# Shaping a nanobody against a Vibrio lipoprotein

The target was a Vibrio protein containing an ABC-type transport auxiliary lipoprotein component domain. Its site combined a helical face, bearing both charged and hydrophobic side chains, with a neighbouring strand and loop.

Target sequence: MFSKKTLVTLACCVSVWGCSSAVPTANEYLMMGPSVKSFSTTYNATTVIPKVEIPLYLVGTGMVLVSDSGEVTRARQHLWAEPLDSQLQRITLARLEQRLPSANWLTPFDSQSNIQPHLLISVERFDASPSGHTLMEGHWLLRNVQGKLLECGRFKHREPLNKEGYSAMAQSLTTSWLNEVVDPIAQAVSSTPSHGALQDADCQ

Starting nanobody: QLQLVESGGGLVQAGGSMRLSCAASRNIEGFLMGWHRQAPGKQRELVAKILSGFPSYADSVKGRFTISRDNTKNTVYLQMNSLKVEDTAVYYCAAYDFSDNEVYWGQGTQVTVSS

Backbone model:
Amino acid sequence: MFSKKTLVTLACCVSVWGCSSAVPTANEYLMMGPSVKSFSTTYNATTVIPKVEIPLYLVGTGMVLVSDSGEVTRARQHLWAEPLDSQLQRITLARLEQRLPSANWLTPFDSQSNIQPHLLISVERFDASPSGHTLMEGHWLLRNVQGKLLECGRFKHREPLNKEGYSAMAQSLTTSWLNEVVDPIAQAVSSTPSHGALQDADCQ
Amino acid sequence: QLQLVESGGGLVQAGGSMRLSCAASRNIEGFLMGWHRQAPGKQRELVAKILSGFPSYADSVKGRFTISRDNTKNTVYLQMNSLKVEDTAVYYCAAYDFSDNEVYWGQGTQVTVSS
């Protein structure tokens, strides 16, 4: 008589424990830059920072690996905490405000944005390789509202990953973006004004 | 959704000081927070904004106004010193969400500076 009640009690306990399998949790990564000193400049222009243009393989929240053969892997359990294009916009704006504090950096929602030049940044690569490096490629254009090209540049940066894991990847990509993309943009736009003779081909 | 509620407005004499508060309904970390104002018959204008602890100001208020935020209280402040009659306006708290390009507005609080 005790065995039947004991067996039912044990079966219920086993069933409860068997139904509570571990659910995979995702790690999320937010891009955050350090505090930095301003550049020695009085650059004071007003510029709009729209979302960064990203290619389709970077759309979504999964952090992206690209093999040397071009195979794309999107992590299911290692995610950007915010969409990549939005995070890049946010940290770009924050870094430009620090590097060029006399300038006015707007978003598209500021009331003056439709009359100001736009800094258009287009990413081509923003990923890590399983072989142990990050790759960051793209270009940027500064255009006025008439479409005239005021300044431009390209970027290509490869960084060895000295630590494994997606946390190291996120940190390396964030640091490379700020140091090798945003800071060079800040230096280029604050130096010598471009002439109105710039053509898109001049930025190739 | 994000809701914003301003407080601290009212009547003040020229040369005086006033502090506005903006309470958010949830975590504001990562948002671009700002104060705008609209004087009678004028367009709404940006007064001050703050992103990740880095403030910036309209030229008309530099040195007189200070924006700050307390993420633990989900609150943004505008300290207004050396107030002028031309600072008279409805002051609006705003939050820009980089994730969806949405702007959230408070209802506004009246600030009236008398001579």
């Amino acid at each position: 008589m005790f065995s039947k009640k004991t067996l039912v009690t044990l079966a219920c306990c086993v069933s409860v424990w068997g139904c509570s399998s571990a659910v995979p949790t995702a790690n999320e990564y937010l891009m955050m830059g350090p505090s930095v000193k301003s550049f020695s400049t009085t650059y004071n222009a007003t510029t709009v920072i729209p979302k960064v243009e990203i290619p389709l393989y970077l759309v979504g929240t999964g952090m992206v690996l690209v093999s040397d053969s071009g195979e794309v892997t999107r992590a299911r359990q290692h995610l950007w905490a915010e969409p990549l294009d939005s995070q890049l916009q946010r940290i770009t704006l924050a870094r430009l405000e620090q590097r060029l504090p006399s300038a006015n950096w707007l978003t598209p929602f500021d009331s003056q944005s439709n009359i100001q030049p736009h800094l258009l940044i287009s990413v081509e690569r923003f990923d890590a390789s399983p072989s142990g490096h990050t790759l960051m490629e793209g270009h940027w254009l500064l255009r006025n509202v008439q479409g005239k090209l005021l300044e431009c540049g390209r970027f290509k940066h490869r960084e060895p990953l000295n630590k494994e894991g997606y946390s190291a990847m996120a940190q390396s990509l964030t640091t490379s973006w700020l140091n090798e993309v945003v800071d060079p943009i800040a230096q280029a736009v604050s130096s010598t004004p471009s002439h109105g003779a710039l053509q898109d081909a001049d930025c190739q | 959704q994000l809701q914003l509620v301003e407080s601290g407005g009212g009547l003040v004499q020229a040369g005086g000081s006033m502090r506005l508060s903006c309470a958010a309904s949830r975590n504001i970390e990562g948002f671009l927070m700002g104060w705008h104002r609209q004087a009678p018959g004028k367009q709404r204008e940006l007064v001050a904004k703050i992103l990740s602890g880095f403030p910036s100001y309209a030229d008309s208020v530099k040195g007189r106004f200070t924006i700050s935020r307390d993420n633990t209280k989900n609150t943004v402040y505008l300290q207004m010193n050396s107030l002028k009659v031309e600072d008279t306006a409805v002051y609006y708290c705003a939050a820009y969400d980089f994730s969806d390009n949405e702007v959230y507005w408070g209802q506004g609080t009246q600030v009236t500076v008398s001579s």

Every structure and binding effect here came from a prediction model, so each is a plausible estimate rather than a measurement. Numbering is sequential along each chain, not by an antibody scheme.

Initially, the binder's CDR2 loop met target helix residues R90, A94, E97 and Q98 and the backbone of target W105. CDR3 touched the same helix and reached target loop residues K51, T107 and F109.

## Mutant 1: L51F/F54Y/Y96D

With L51F/F54Y/Y96D, the nanobody was predicted to bind less readily than the starting design. Binder L51 had rested against target R90 and A94, F54 against target Q98, and Y96 against target T107 and F109. The mutant could not be placed reliably. Aspartate may have suited the nonpolar loop surface poorly, but its effect was not isolated.

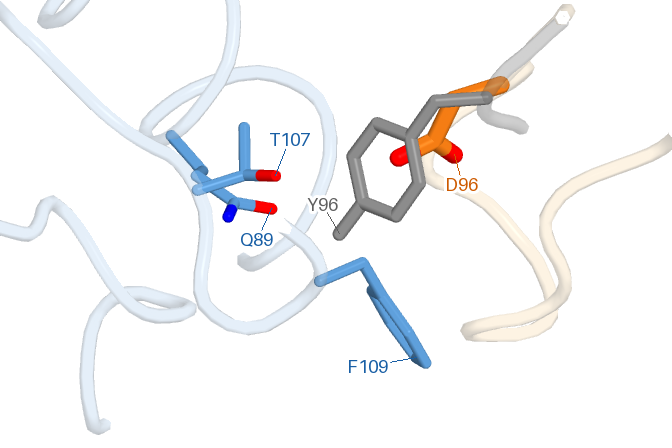
Y96D overlaid on the earlier pose, with the old side chain gray, the new one orange, and target Q89, T107 and F109 blue. Dashes in these pictures mark polar contacts in a single prediction; a bond that most other predictions lack is treated as absent in the text.

## Mutant 2: Y96F

Y96F alone likely made a poorer binder than the starting design. It removed just the hydroxyl from the ring lying against target T107 and F109, yet no dependable pose emerged. The contacts did not explain this, and the starting design stayed.

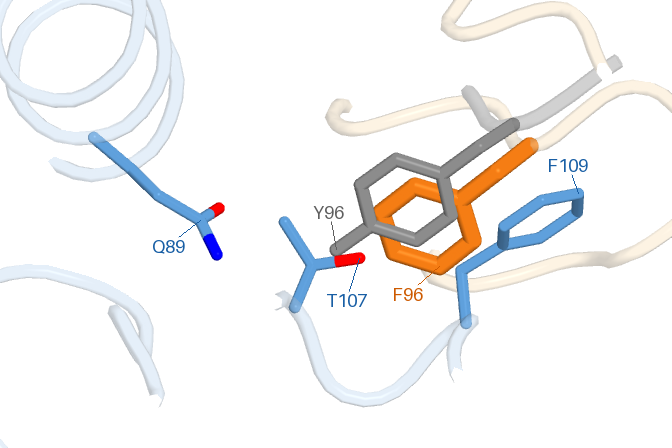
Y96F beside target Q89, T107 and F109.

## Mutant 3: S52F

The binder with S52F was predicted to outbind the starting design. This CDR2 serine had made no lasting contact, whereas phenylalanine lay against target M32, R90 and A94, probably burying nonpolar surface. Binder G30 also gained a backbone hydrogen bond to target R90, and binder L51 reached target L93. S52F was kept.

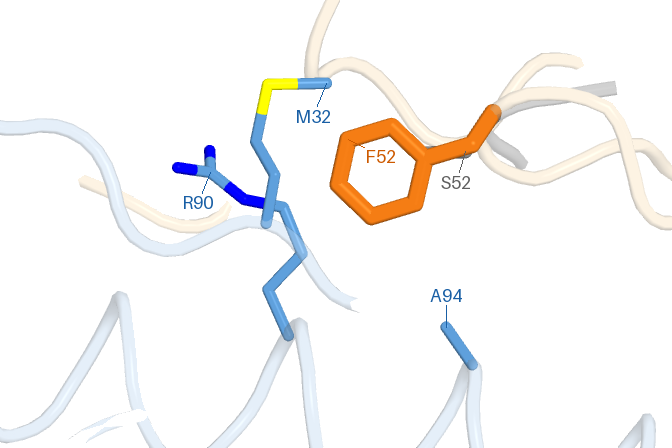
S52F beside target M32, R90 and A94.

## Mutant 4: S56K

Adding S56K increased the computed affinity. In CDR2, serine had only grazed target E97. Lysine formed a salt bridge with it and hydrogen-bonded to the backbone of target P101 and A103. Its length and positive charge apparently suited this cluster of oxygens, and S56K was carried forward.

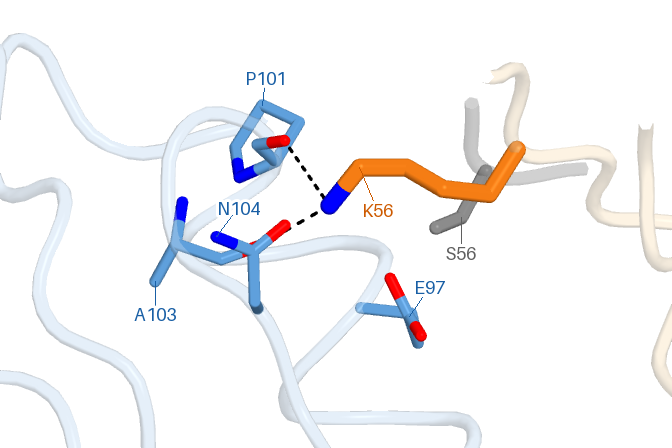
S56K beside target E97, P101, A103 and N104.

## Mutant 5: L51V/F52Y/F54S

Given L51V/F52Y/F54S, the nanobody was expected to bind far less readily than the best design so far. The replaced CDR2 residues had together covered target S35, R90, L93, A94 and Q98, and the mutant had no trustworthy pose. Smaller or more polar side chains plausibly eroded this packing. All were discarded.

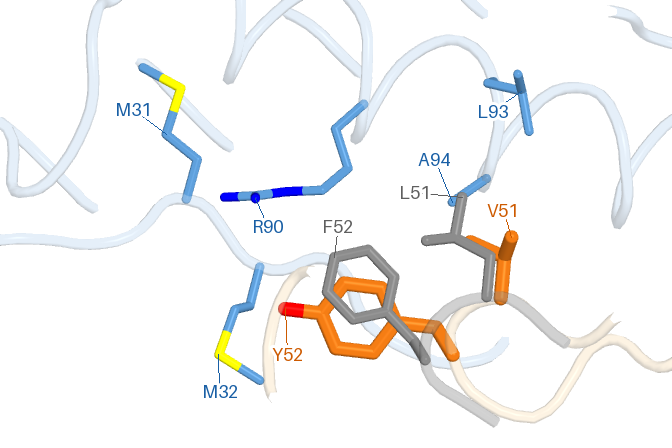
F52Y and L51V overlaid on the earlier pose, near target M32, R90, L93 and A94.

## Mutant 6: N101Q

N101Q gave a better predicted binder than the best design so far. The CDR3 asparagine had touched target F109. Glutamine preserved that contact, met target K51 and hydrogen-bonded to target Q89, presumably because the extra methylene extended its amide's reach. Binder V103 also settled against target F109. N101Q was kept.

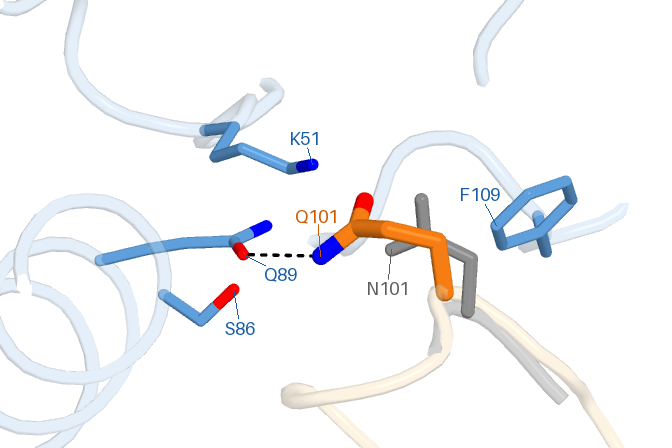
N101Q beside target K51, S86, Q89 and F109.

## Mutant 7: L51M/K56L

The binder with L51M/K56L was predicted to fall far short of the best design so far. Its placement was uncertain, but leucine could not supply lysine's salt bridge to target E97 or its hydrogen bonds. Methionine may also have fitted target R90, L93 and A94 less well. Neither was retained.

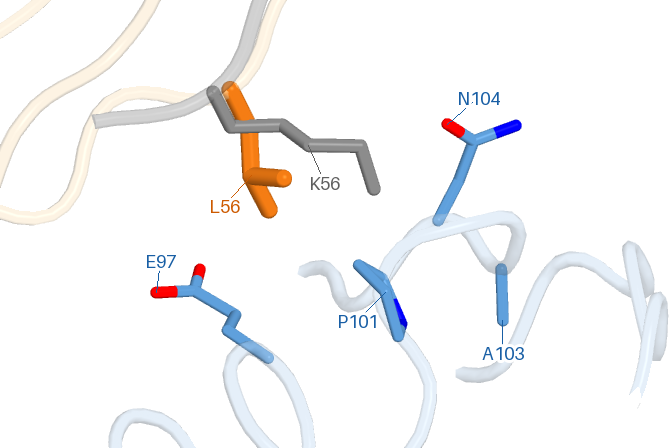
K56L beside target E97, P101, A103 and N104.

## Mutant 8: F98G

The F98G mutant's modelled affinity decreased sharply. In CDR3, F98 had leaned on target Q89 and R90 while its backbone hydrogen-bonded to target S86. No reliable pose remained. Glycine removed the ring and may have loosened the loop, so F98 stayed.

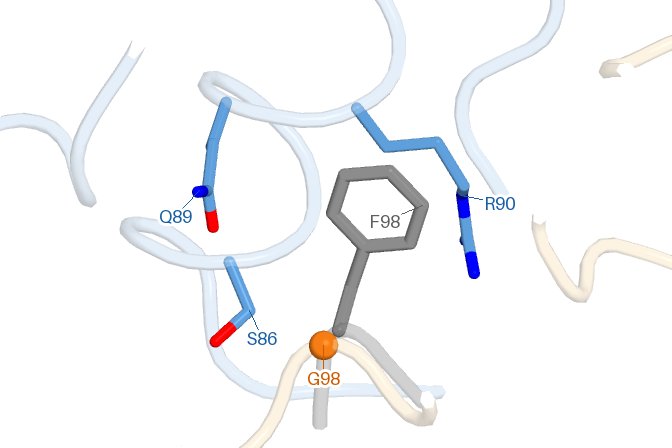
F98G overlaid on the earlier pose, near target S86, Q89 and R90.

## Mutant 9: K56H/Y96F

Carrying K56H/Y96F, the nanobody was predicted to bind more readily, and became the best design so far. Histidine traded lysine's salt bridge and backbone contacts for packing and hydrogen bonds with target E97 and N104. Binder F96 still covered target T107 and F109. Since Y96F alone had fared worse, either histidine drove the gain or the intervening mutations had changed what position 96 preferred.

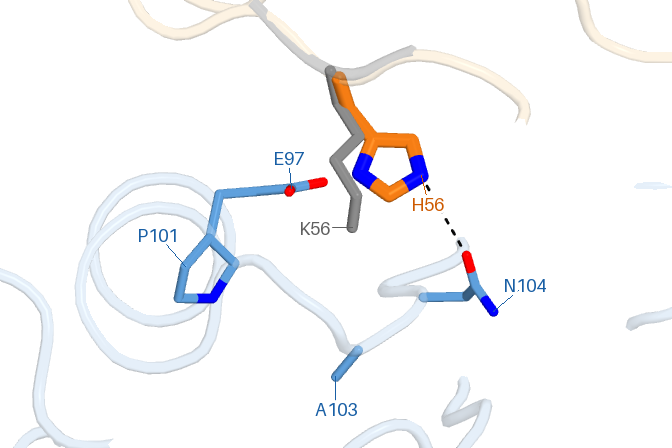
K56H beside target E97, P101, A103 and N104.

## Mutant 10: L32H

L32H made a much poorer predicted binder than the best design so far. The CDR1 leucine had only brushed target T107, while histidine pressed against target L93. Binder K49 gained a hydrogen bond to target N104, but target E97 lost its salt bridge to binder K49 and hydrogen bond to binder H56. That disruption probably outweighed the gains, and L32 stayed.

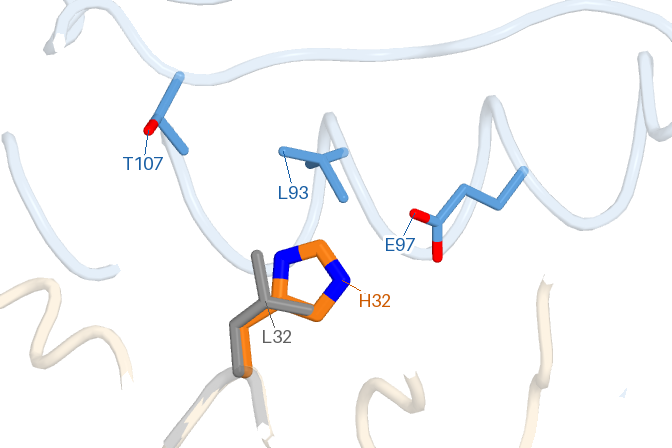
L32H beside target L93, E97 and T107.

## Mutant 11: V103M

The binder with V103M roughly matched the best design so far in predicted binding. The CDR3 valine had rested on target F109, which methionine scarcely reached, suggesting that this contact mattered little. V103M was not adopted.

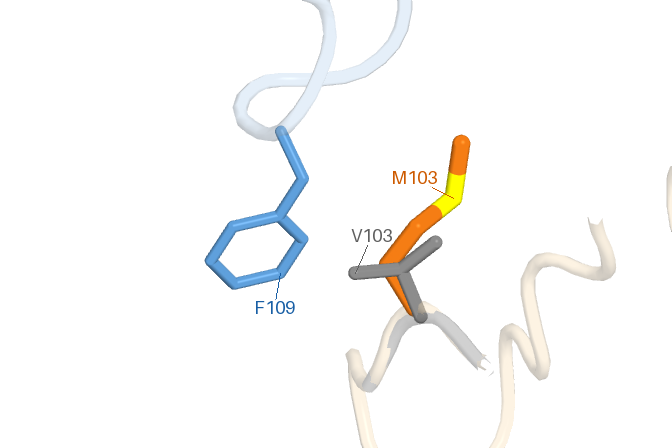
V103M beside target F109.

## Mutant 12: G30L/M33V/H56K

The G30L/M33V/H56K mutant's computed affinity increased. In CDR1, the new leucine kept the backbone hydrogen bond to target R90 and added packing against target L30 and R90. Binder V33 skimmed target F109, whereas methionine had made no stable contact. Binder K56 exchanged histidine's contacts for its earlier bonds to target E97, P101 and A103.

Elsewhere, binder L32 and framework H36 closed onto target F109, with H36 hydrogen-bonding to its backbone. Binder K49 lost its salt bridge to target E97, and binder F54 left target S35. The added packing may explain the gain, though no mutation could be credited alone. All three were kept.

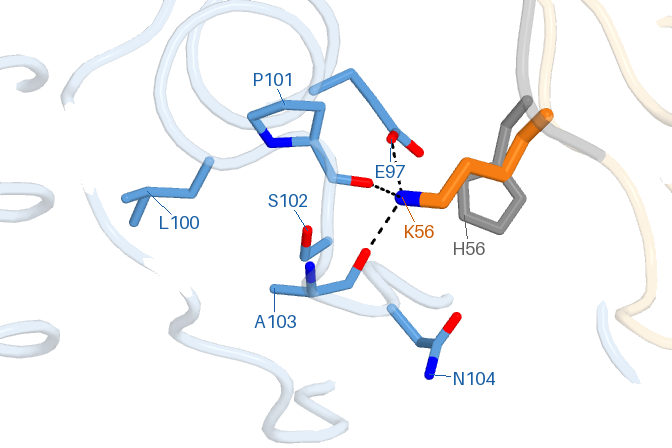
H56K beside target E97, P101, A103 and N104.

## Mutant 13: L51V

With L51V, the nanobody was expected to bind less readily than the best design so far. Leucine had spanned target R90, L93 and A94, while valine met target L93 and E97. Binder L32 and F52 shifted onto target L93, leaving target F109 and M32 respectively, and binder K49 lost its hydrogen bond to target W105. The shorter side chain seemingly unsettled its neighbours, so L51 stayed.

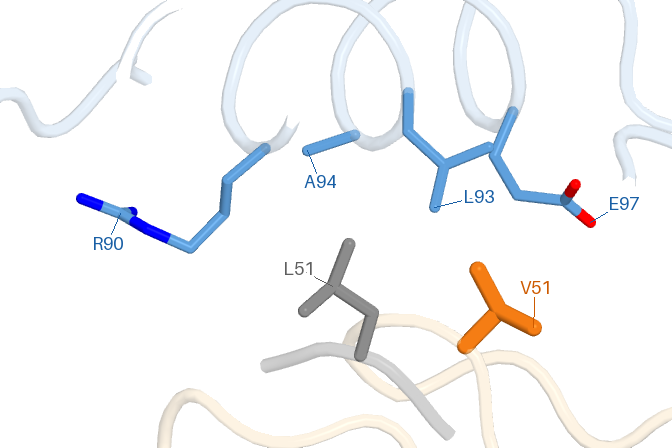
L51V beside target R90, L93, A94 and E97.

## Mutant 14: F54G/F96V

F54G/F96V gave a far poorer predicted binder than the best design so far. Binder F54 had covered target Q98, and F96 had covered target T107, P108 and F109. No convincing pose survived. Losing either ring could have been responsible, and both mutations were dropped.

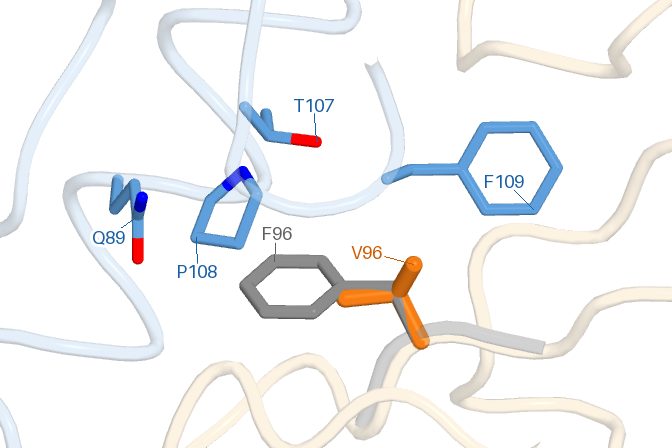
F96V overlaid on the earlier pose, near target Q89, T107, P108 and F109.

## Mutant 15: K56S/F96Y/D100S

The binder with K56S/F96Y/D100S was predicted to underperform the best design so far. Binder S56 hardly reached target E97, Y96 gained a hydrogen bond to target Q89 but left target P108, and position 100 made no lasting contact either way. Target F109 gained binder V103 but lost binder L32 and H36. Mutant 4 suggests that removing lysine contributed. None was kept.

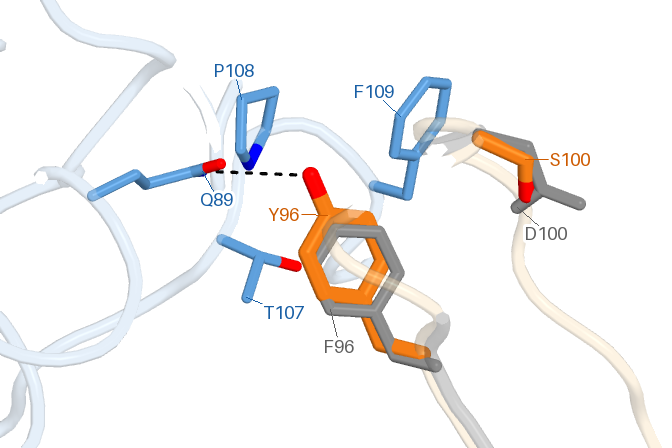
F96Y and D100S with target Q89, T107, P108 and F109.

## What this target wants

Mutant 12 was the best overall, with a confidently modelled interface and far better predicted binding than the start. It carried G30L/M33V/S52F/S56K/Y96F/N101Q.

Final nanobody: QLQLVESGGGLVQAGGSMRLSCAASRNIELFLVGWHRQAPGKQRELVAKILFGFPKYADSVKGRFTISRDNTKNTVYLQMNSLKVEDTAVYYCAAFDFSDQEVYWGQGTQVTVSS

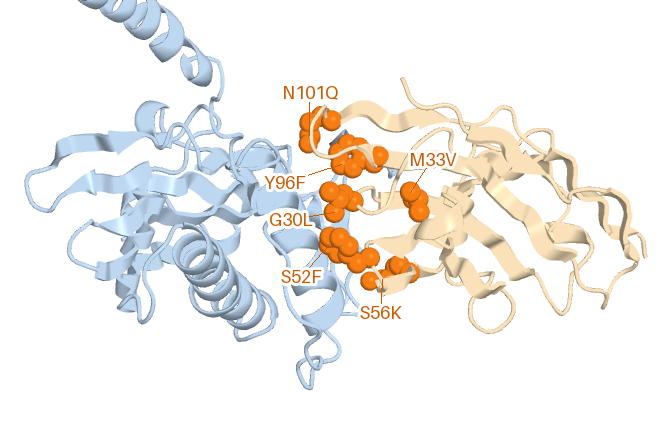
The final complex, with the target pale blue, the binder pale orange and the side chains changed from the start as orange spheres.

Along the target helix, the predictions favored large hydrophobic side chains: binder L51, F52 and F98, each supported by a single mutation, and less certainly binder L30 and F54. Around target F109 they favored an aromatic ring at binder position 96, accompanied by L32 and H36, although phenylalanine was not consistently preferable to tyrosine.

They also favored polar side chains with enough reach: lysine, or perhaps histidine, at binder position 56 for target E97, and glutamine at 101 for target Q89. They argued against shortening binder L51, placing histidine at 32, using serine or probably leucine at 56, and stripping aromatic rings from the interface.